# Tuning a minibinder against an Immunity protein 30 domain-containing protein

Target, an Immunity protein 30 domain-containing protein from Bacillales: MDINEIENLPDRIPTLISMFQNALDQFKNNKIEKDSFLLILSQLTDRQVMTYELLRSDIRNDIDRTLSRLWNTDSYDEVDIILSIVVNLGLEICFNKIKESLEYYKDIDKSILDEIQETIDEVGENISNPYYSLEKFK

Starting minibinder, 64 residues: MEEELKEFAEETLRQREEKLASPDIAKRALAKPYSDAAIVKLFAERFGVEDEEEVYEALKRILQ

Computed backbone of the complex, before any changes:
Amino acid sequence: MDINEIENLPDRIPTLISMFQNALDQFKNNKIEKDSFLLILSQLTDRQVMTYELLRSDIRNDIDRTLSRLWNTDSYDEVDIILSIVVNLGLEICFNKIKESLEYYKDIDKSILDEIQETIDEVGENISNPYYSLEKFK
Amino acid sequence: MEEELKEFAEETLRQREEKLASPDIAKRALAKPYSDAAIVKLFAERFGVEDEEEVYEALKRILQ
């Protein structure tokens, strides 16, 4: 175990991927509640998009499945935060579930419905690439 | 390089500001990928600059 004894590489500085993994582990083990998990995930997502890189697929898929289970149309704050994470990490499964919500759920609050519809309209077919609108600058 | 980078950055940031100014929260979320890192990487790729740090330093001068 020589890398951490190399004075140039501290072994306990978290990486962004390890922070995502830790947030998922804490939530799955009931160490943090849903509201805290979503807030942490949102903050990590903000840092991820600033890298101009797609999050590693295994972690992204785990987030996708987790948010799919948490998705609901009852709370504006939860809808807003989940939509932001979904579009900025390119979470295809959850995005498809969100689109299906408009077909299944009746009596969705208008402000929530409008945000869901606006997000679907803005993303279109490009969910898998959170950076798609920047590709025109290439 | 600096003139081209300034024009490139100004257009990228203009689009970011347009999205951030939207009354729709979803459109504001879509502004988040429009970062300084994105400007640097996209400019370097488009204009064939191998040294991204050079682009980054030039961008910092332009944005202050």
């Amino acid at each position: 175990m020589d890398i951490n004894e190399i004075e140039n590489l501290p072994d306990r500085i978290p990486t962004l991927i390890s922070m995502f993994q830790n947030a998922l582990d804490q939530f799955k083990n009931n160490k943090i509640e849903k509201d805290s998990f979503l807030l942490i995930l949102s903050q990590l997502t903000d840092r991820q998009v600033m890298t101009y890189e797609l999050l590693r697929s295994d972690i992204r898929n785990d987030i996708d499945r987790t948010l799919s289970r948490l998705w609901n149309t009852d709370s504006y704050d939860e809808v807003d935060i989940i939509l932001s994470i979904v579009v900025n990490l390119g979470l295809e499964i959850c995005f498809n579930k969100i689109k299906e919500s408009l077909e299944y759920y009746k009596d969705i609050d208008k402000s929530i419905l409008d945000e869901i519809q606006e997000t679907i309209d803005e993303v279109g077919e490009n969910i898998s690439n959170p950076y798609y609108s920047l590709e025109k600058f290439k | 390089m600096e003139e081209e980078l300034k024009e490139f950055a100004e257009e990228t940031l203009r689009q970011r500001e347009e999205k951030l100014a939207s009354p729709d929260i979803a459109k504001r979320a879509l502004a988040k990928p429009y970062s300084d890192a994105a400007i640097v990487k996209l400019f370097a790729e488009r204009f064939g600059v191998e040294d991204e740090e050079e682009v980054y330093e030039a961008l910092k001068r332009i944005l202050q």

On one side of the site, the binder's second helix meets the target's V87 and acidic residues including D80, E115 and E122. On the other, its first helix faces the target's K136 and F137, and its third lies against Y52, L134 and K138. All structures and outcomes here are computed, and none has been checked by experiment.

## R46Y

What happens when tyrosine replaces R46 in the binder's third helix?

Prediction: R46Y is expected to reduce affinity sharply. Arginine hydrogen-bonds to the backbone of target F137 and rests against K138. Tyrosine may be unable to copy this arrangement, though the candidate cannot be placed reliably.

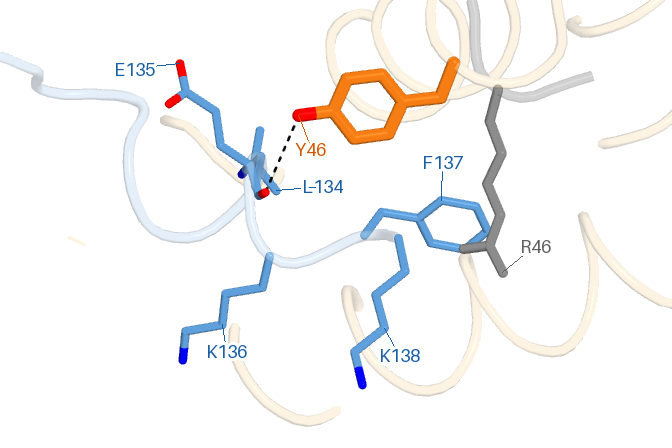
R46Y near target L134 to K138, with the old side chain gray, the new one orange and target residues blue. Throughout, dashed lines are the polar contacts of just the one model drawn; the text follows the consensus of the predictions, so the two can differ.

## Q15E

How does a negative charge at position 15, in the binder's first helix, affect binding?

Prediction: Q15E is predicted to improve binding greatly, and becomes the current lead. Glutamine's hydrogen bond to target K136 becomes a salt bridge, while contact with F137 remains. The likely benefit is a complementary charge with almost no change of shape.

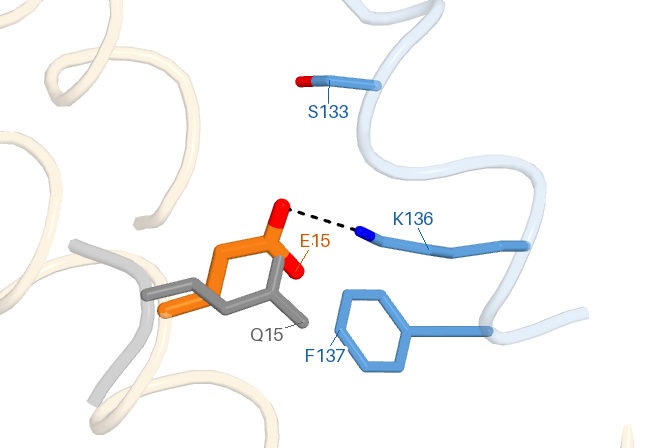
Q15E with target S133, K136 and F137.

## A26Y

What does tyrosine do in place of A26, in the binder's second helix?

Prediction: A26Y is expected to be a far weaker binder. Alanine sits against target E118 and T119, whereas the tyrosine candidate has no dependable binding mode. The ring is plausibly too bulky.

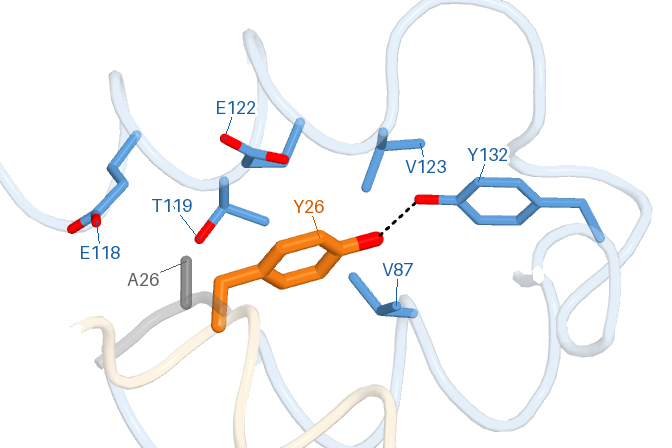
A26Y with target E118, T119 and E122.

## K41E

What follows from reversing the charge of K41, in the binder's third helix?

Prediction: The predicted effect of K41E is strongly negative. Lysine lies against target Y52, and the position of the altered binder is uncertain. Glutamate's shorter, negative side chain may be a poorer partner for that aromatic ring.

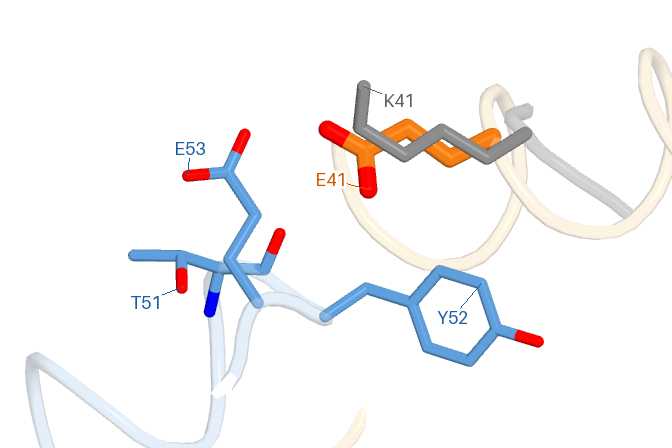
K41E laid onto the current lead's pose, with target T51, Y52 and E53.

## E15K

And if binder position 15 carries a positive charge?

Prediction: E15K is predicted to impair binding severely. No trustworthy complex emerges, but trading the salt bridge to target K136 for two neighbouring lysines would probably turn attraction into repulsion.

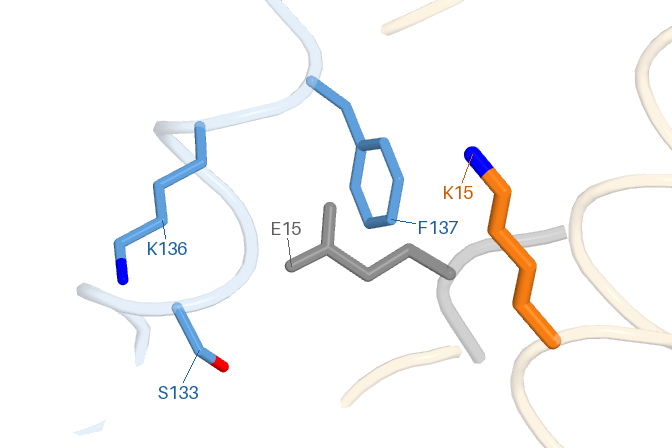
E15K with target S133, K136 and F137.

## R46D

How does aspartate compare with arginine at binder position 46?

Prediction: R46D is expected to be a much weaker binder. Its contacts cannot be assigned with confidence. As with tyrosine, the cause may be losing arginine's long reach to the backbone of target F137 and to K138.

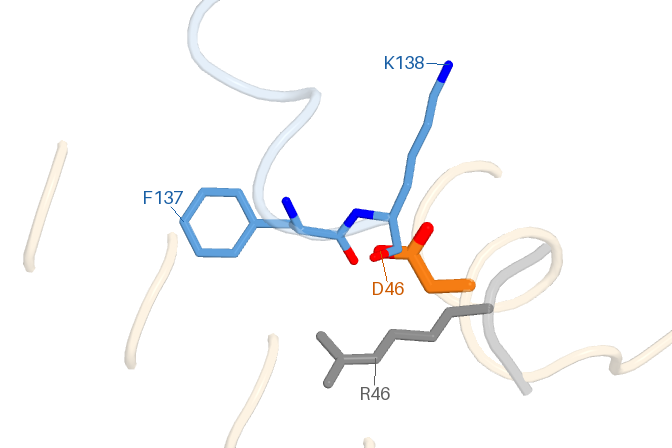
R46D laid onto the current lead's pose, with target F137 and K138.

## T12V

Does it matter if valine replaces T12 in the binder's first helix?

Prediction: T12V is expected to enhance affinity, and joins Q15E in the current lead. Threonine only grazes target L134 and F137, while valine settles against F137. Exchanging a hydroxyl for a methyl keeps the size and probably suits this nonpolar surface better.

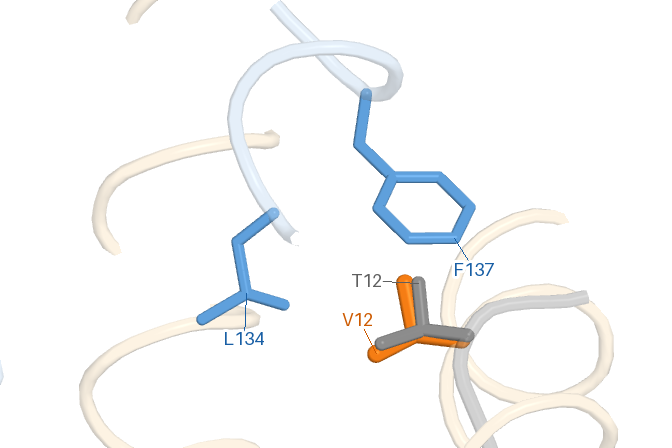
T12V with target L134 and F137.

## L42A

What if L42, in the binder's third helix, becomes alanine?

Prediction: L42A is predicted to impair binding greatly. Leucine nestles among target Y52, L134 and K138, but alanine hardly reaches F137 and K138. A new salt bridge from binder E45 to target K138 apparently cannot repay the lost packing.

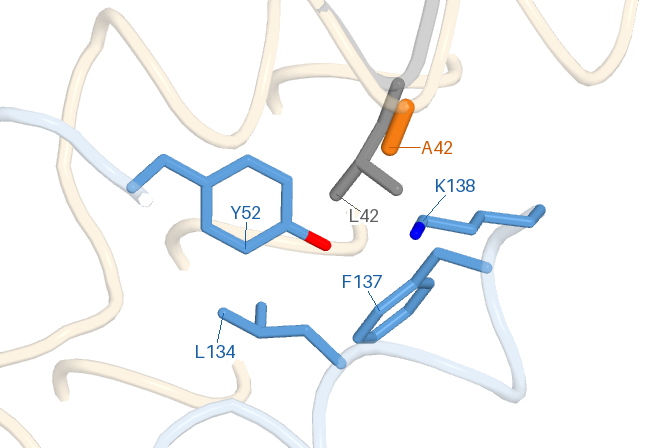
L42A with target Y52, L134, F137 and K138.

## Y34Q

How does glutamine fare in place of Y34, in the loop after the binder's second helix?

Prediction: Y34Q is expected to reduce affinity substantially. Glutamine still touches target L134 but lacks tyrosine's hydrogen bond to S133. Elsewhere, binder K41 gains a salt bridge to target E53, and binder E45 leaves target K138. The ring may serve to position the hydrogen-bonding hydroxyl.

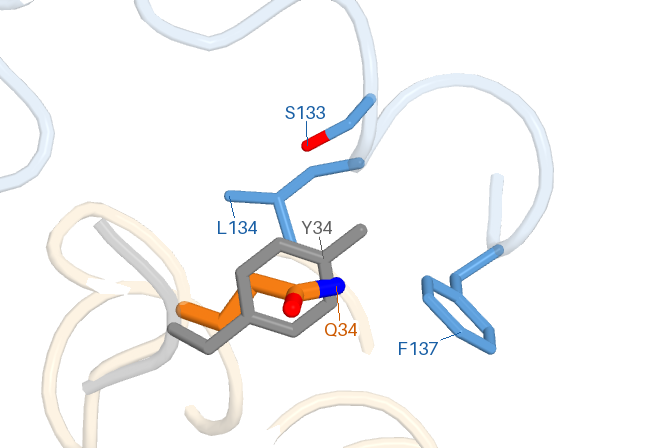
Y34Q with target S133, L134 and F137.

## I25D

What does aspartate do in place of I25, in the binder's second helix?

Prediction: I25D is predicted to leave binding about the same, and is not kept. Isoleucine contacts target E115, with a backbone hydrogen bond to E118. Aspartate hydrogen-bonds to target Y76 and touches D80, and binder A29 gains contact with target S84. Repulsion from target D80 and E115 may cancel these gains.

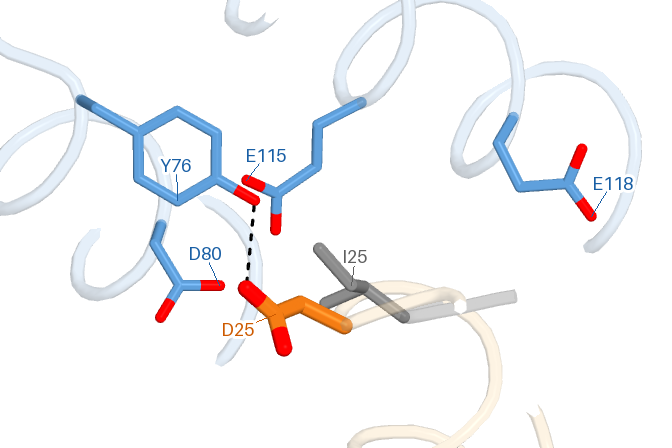
I25D with target Y76, D80, E115 and E118.

## Y34R

What about arginine at binder position 34?

Prediction: For Y34R, the predicted effect is strongly negative. The candidate finds no convincing fit on the target. Like glutamine, arginine is flexible and polar, and may be a poor substitute for a rigid ring that engages target S133 and L134 together.

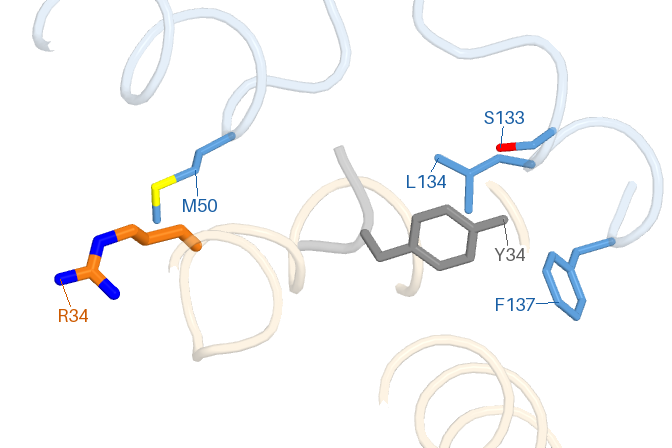
Y34R laid onto the current lead's pose, with target M50, S133, L134 and F137.

## E15L

How does nonpolar leucine behave at binder position 15?

Prediction: E15L is expected to be a far weaker binder. Leucine keeps contact with target F137 but forfeits the K136 salt bridge, probably the main cost. Binder L42 gains contact with target F137, while binder P33 loses target V49 and binder R46 loses its hydrogen bond to the target backbone.

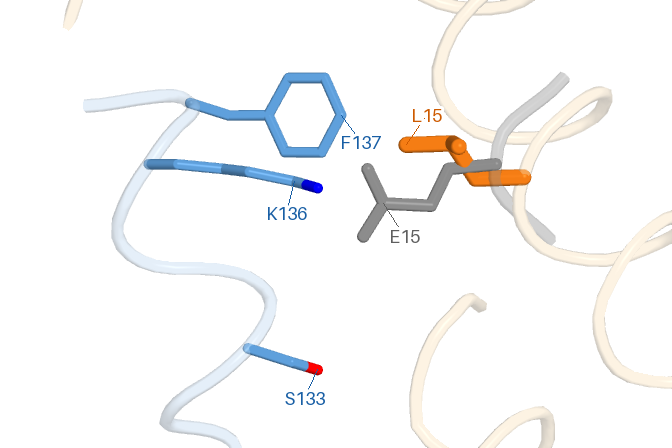
E15L with target S133, K136 and F137.

## L30F

What comes of phenylalanine in place of L30, in the binder's second helix?

Prediction: L30F is expected to leave affinity roughly unchanged, so the current lead stands. The ring keeps leucine's contacts with target V87 and E122 and adds T119 and V123, while binder K19 forms a salt bridge with target E122. The contacts do not explain the lack of gain.

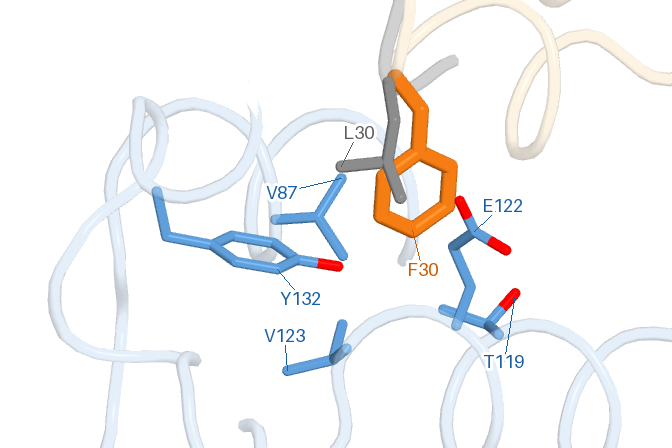
L30F with target V87, T119, E122 and V123.

## E15I

And isoleucine at binder position 15?

Prediction: E15I is predicted to impair binding. As with leucine, both the new side chain and binder L42 touch target F137, but the salt bridge to target K136 is gone. Nonpolar contact again seems unable to replace the charge pair.

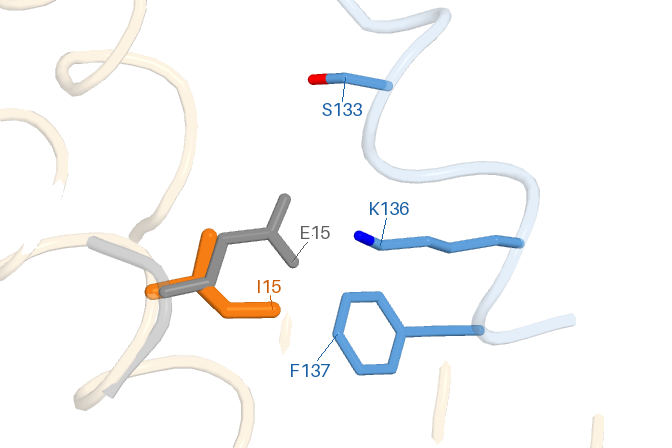
E15I with target S133, K136 and F137.

## P33T

What happens when threonine replaces P33, at the end of the binder's second helix?

Prediction: The predicted effect of P33T is positive, and it enters the current lead. Both residues touch target V49 and Y131. Binder I25, A29 and L30 gain contacts with target D80, V87 and Y132 respectively, while binder A26 loses target E118 and binder K32 its hydrogen bond to target S84. Removing proline's backbone constraint may let the helix seat better.

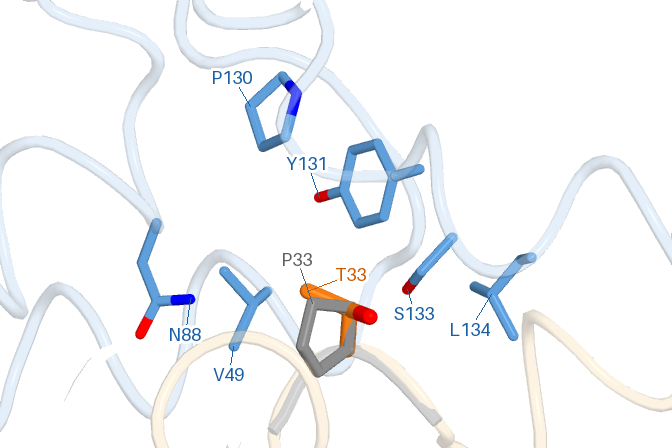
P33T with target V49, P130 and Y131.

## E45A

What if E45, in the binder's third helix, becomes alanine?

Prediction: The predicted effect of E45A is about neutral, and it is not carried forward. Glutamate leans on target K138, whereas alanine makes no lasting target contact, suggesting that this interaction contributes little.

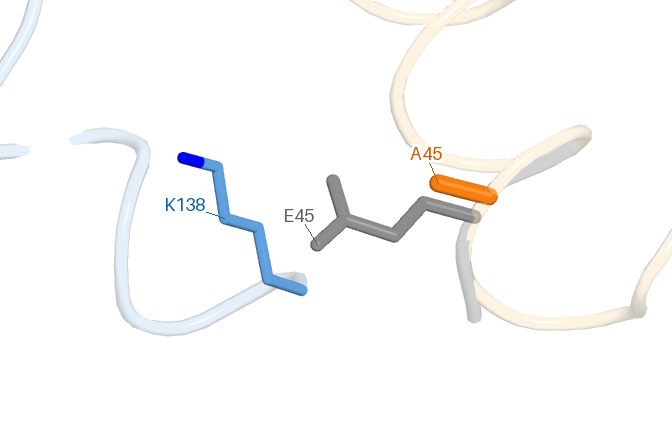
E45A with target K138.

## A29R

How does arginine compare with A29, in the binder's second helix?

Prediction: A29R is expected to bind about as well as the current lead, which stays. Alanine touches target S84 and V87, with a backbone hydrogen bond to N88. Arginine forms salt bridges with target D80 and E115, hydrogen-bonds to T119 and lies along L83 and S84. Binder Y34 and L42 also gain contacts, but losses at binder I25, A26 and K27 may offset all this.

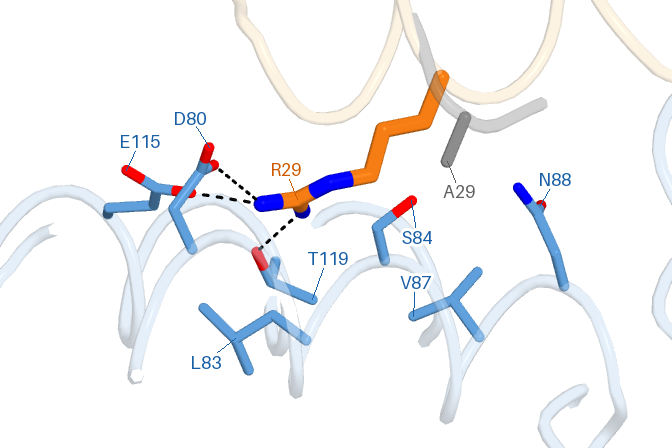
A29R with target D80, L83, S84, E115 and T119.

## A26K

What does lysine do at binder position 26?

Prediction: A26K is expected to reduce affinity. Alanine rests on target T119 and E122, while lysine makes a salt bridge to E115 and a hydrogen bond to T119. However, the binder shifts, pulling its I25 off target D80 and E115, and its K27 off target E122. As with tyrosine, there seems to be too little room.

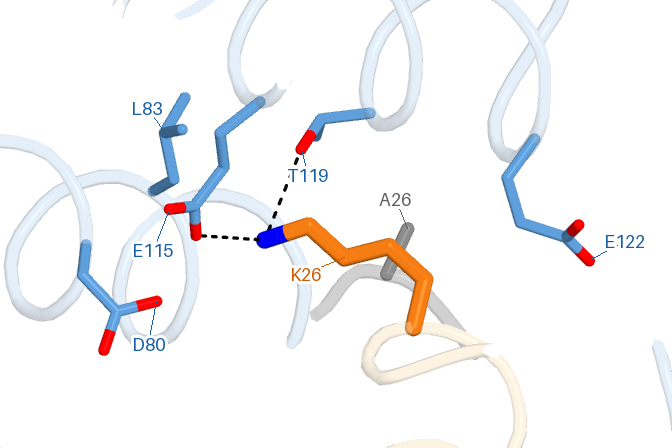
A26K with target D80, E115, T119 and E122.

## The design with Q15E, T12V and P33T

The best candidate carries these three changes. It has a confidently modelled interface and is expected to be a much stronger binder than the start.

Final sequence: MEEELKEFAEEVLREREEKLASPDIAKRALAKTYSDAAIVKLFAERFGVEDEEEVYEALKRILQ

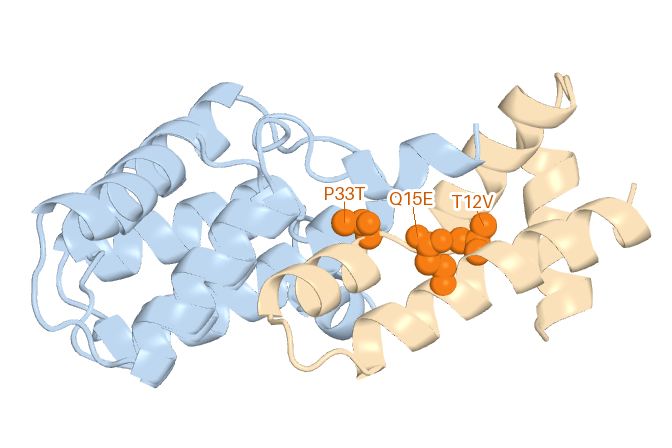
The final complex, target pale blue and binder pale orange, with the side chains changed by T12V, Q15E and P33T as orange spheres.

## What this target wants

The predictions favor glutamate at binder position 15 to pair with target K136, and nonpolar valine at 12 against target F137. They favor leucine at 42 among target Y52, L134 and K138, and tyrosine at 34 to reach target S133. The binder's long, positive K41 and R46 are preferred beside target Y52 and K138 respectively. In the second helix, small alanine suits position 26, and threonine outranks proline at 33.

They argue against bulk at binder position 26, an uncharged or positive residue at 15, acids at 41 or 46, shrinking 42, and flexible polar replacements at 34. Positions 25, 29, 30 and 45 tolerate the changes tried, but extra contacts alone do not ensure higher predicted affinity.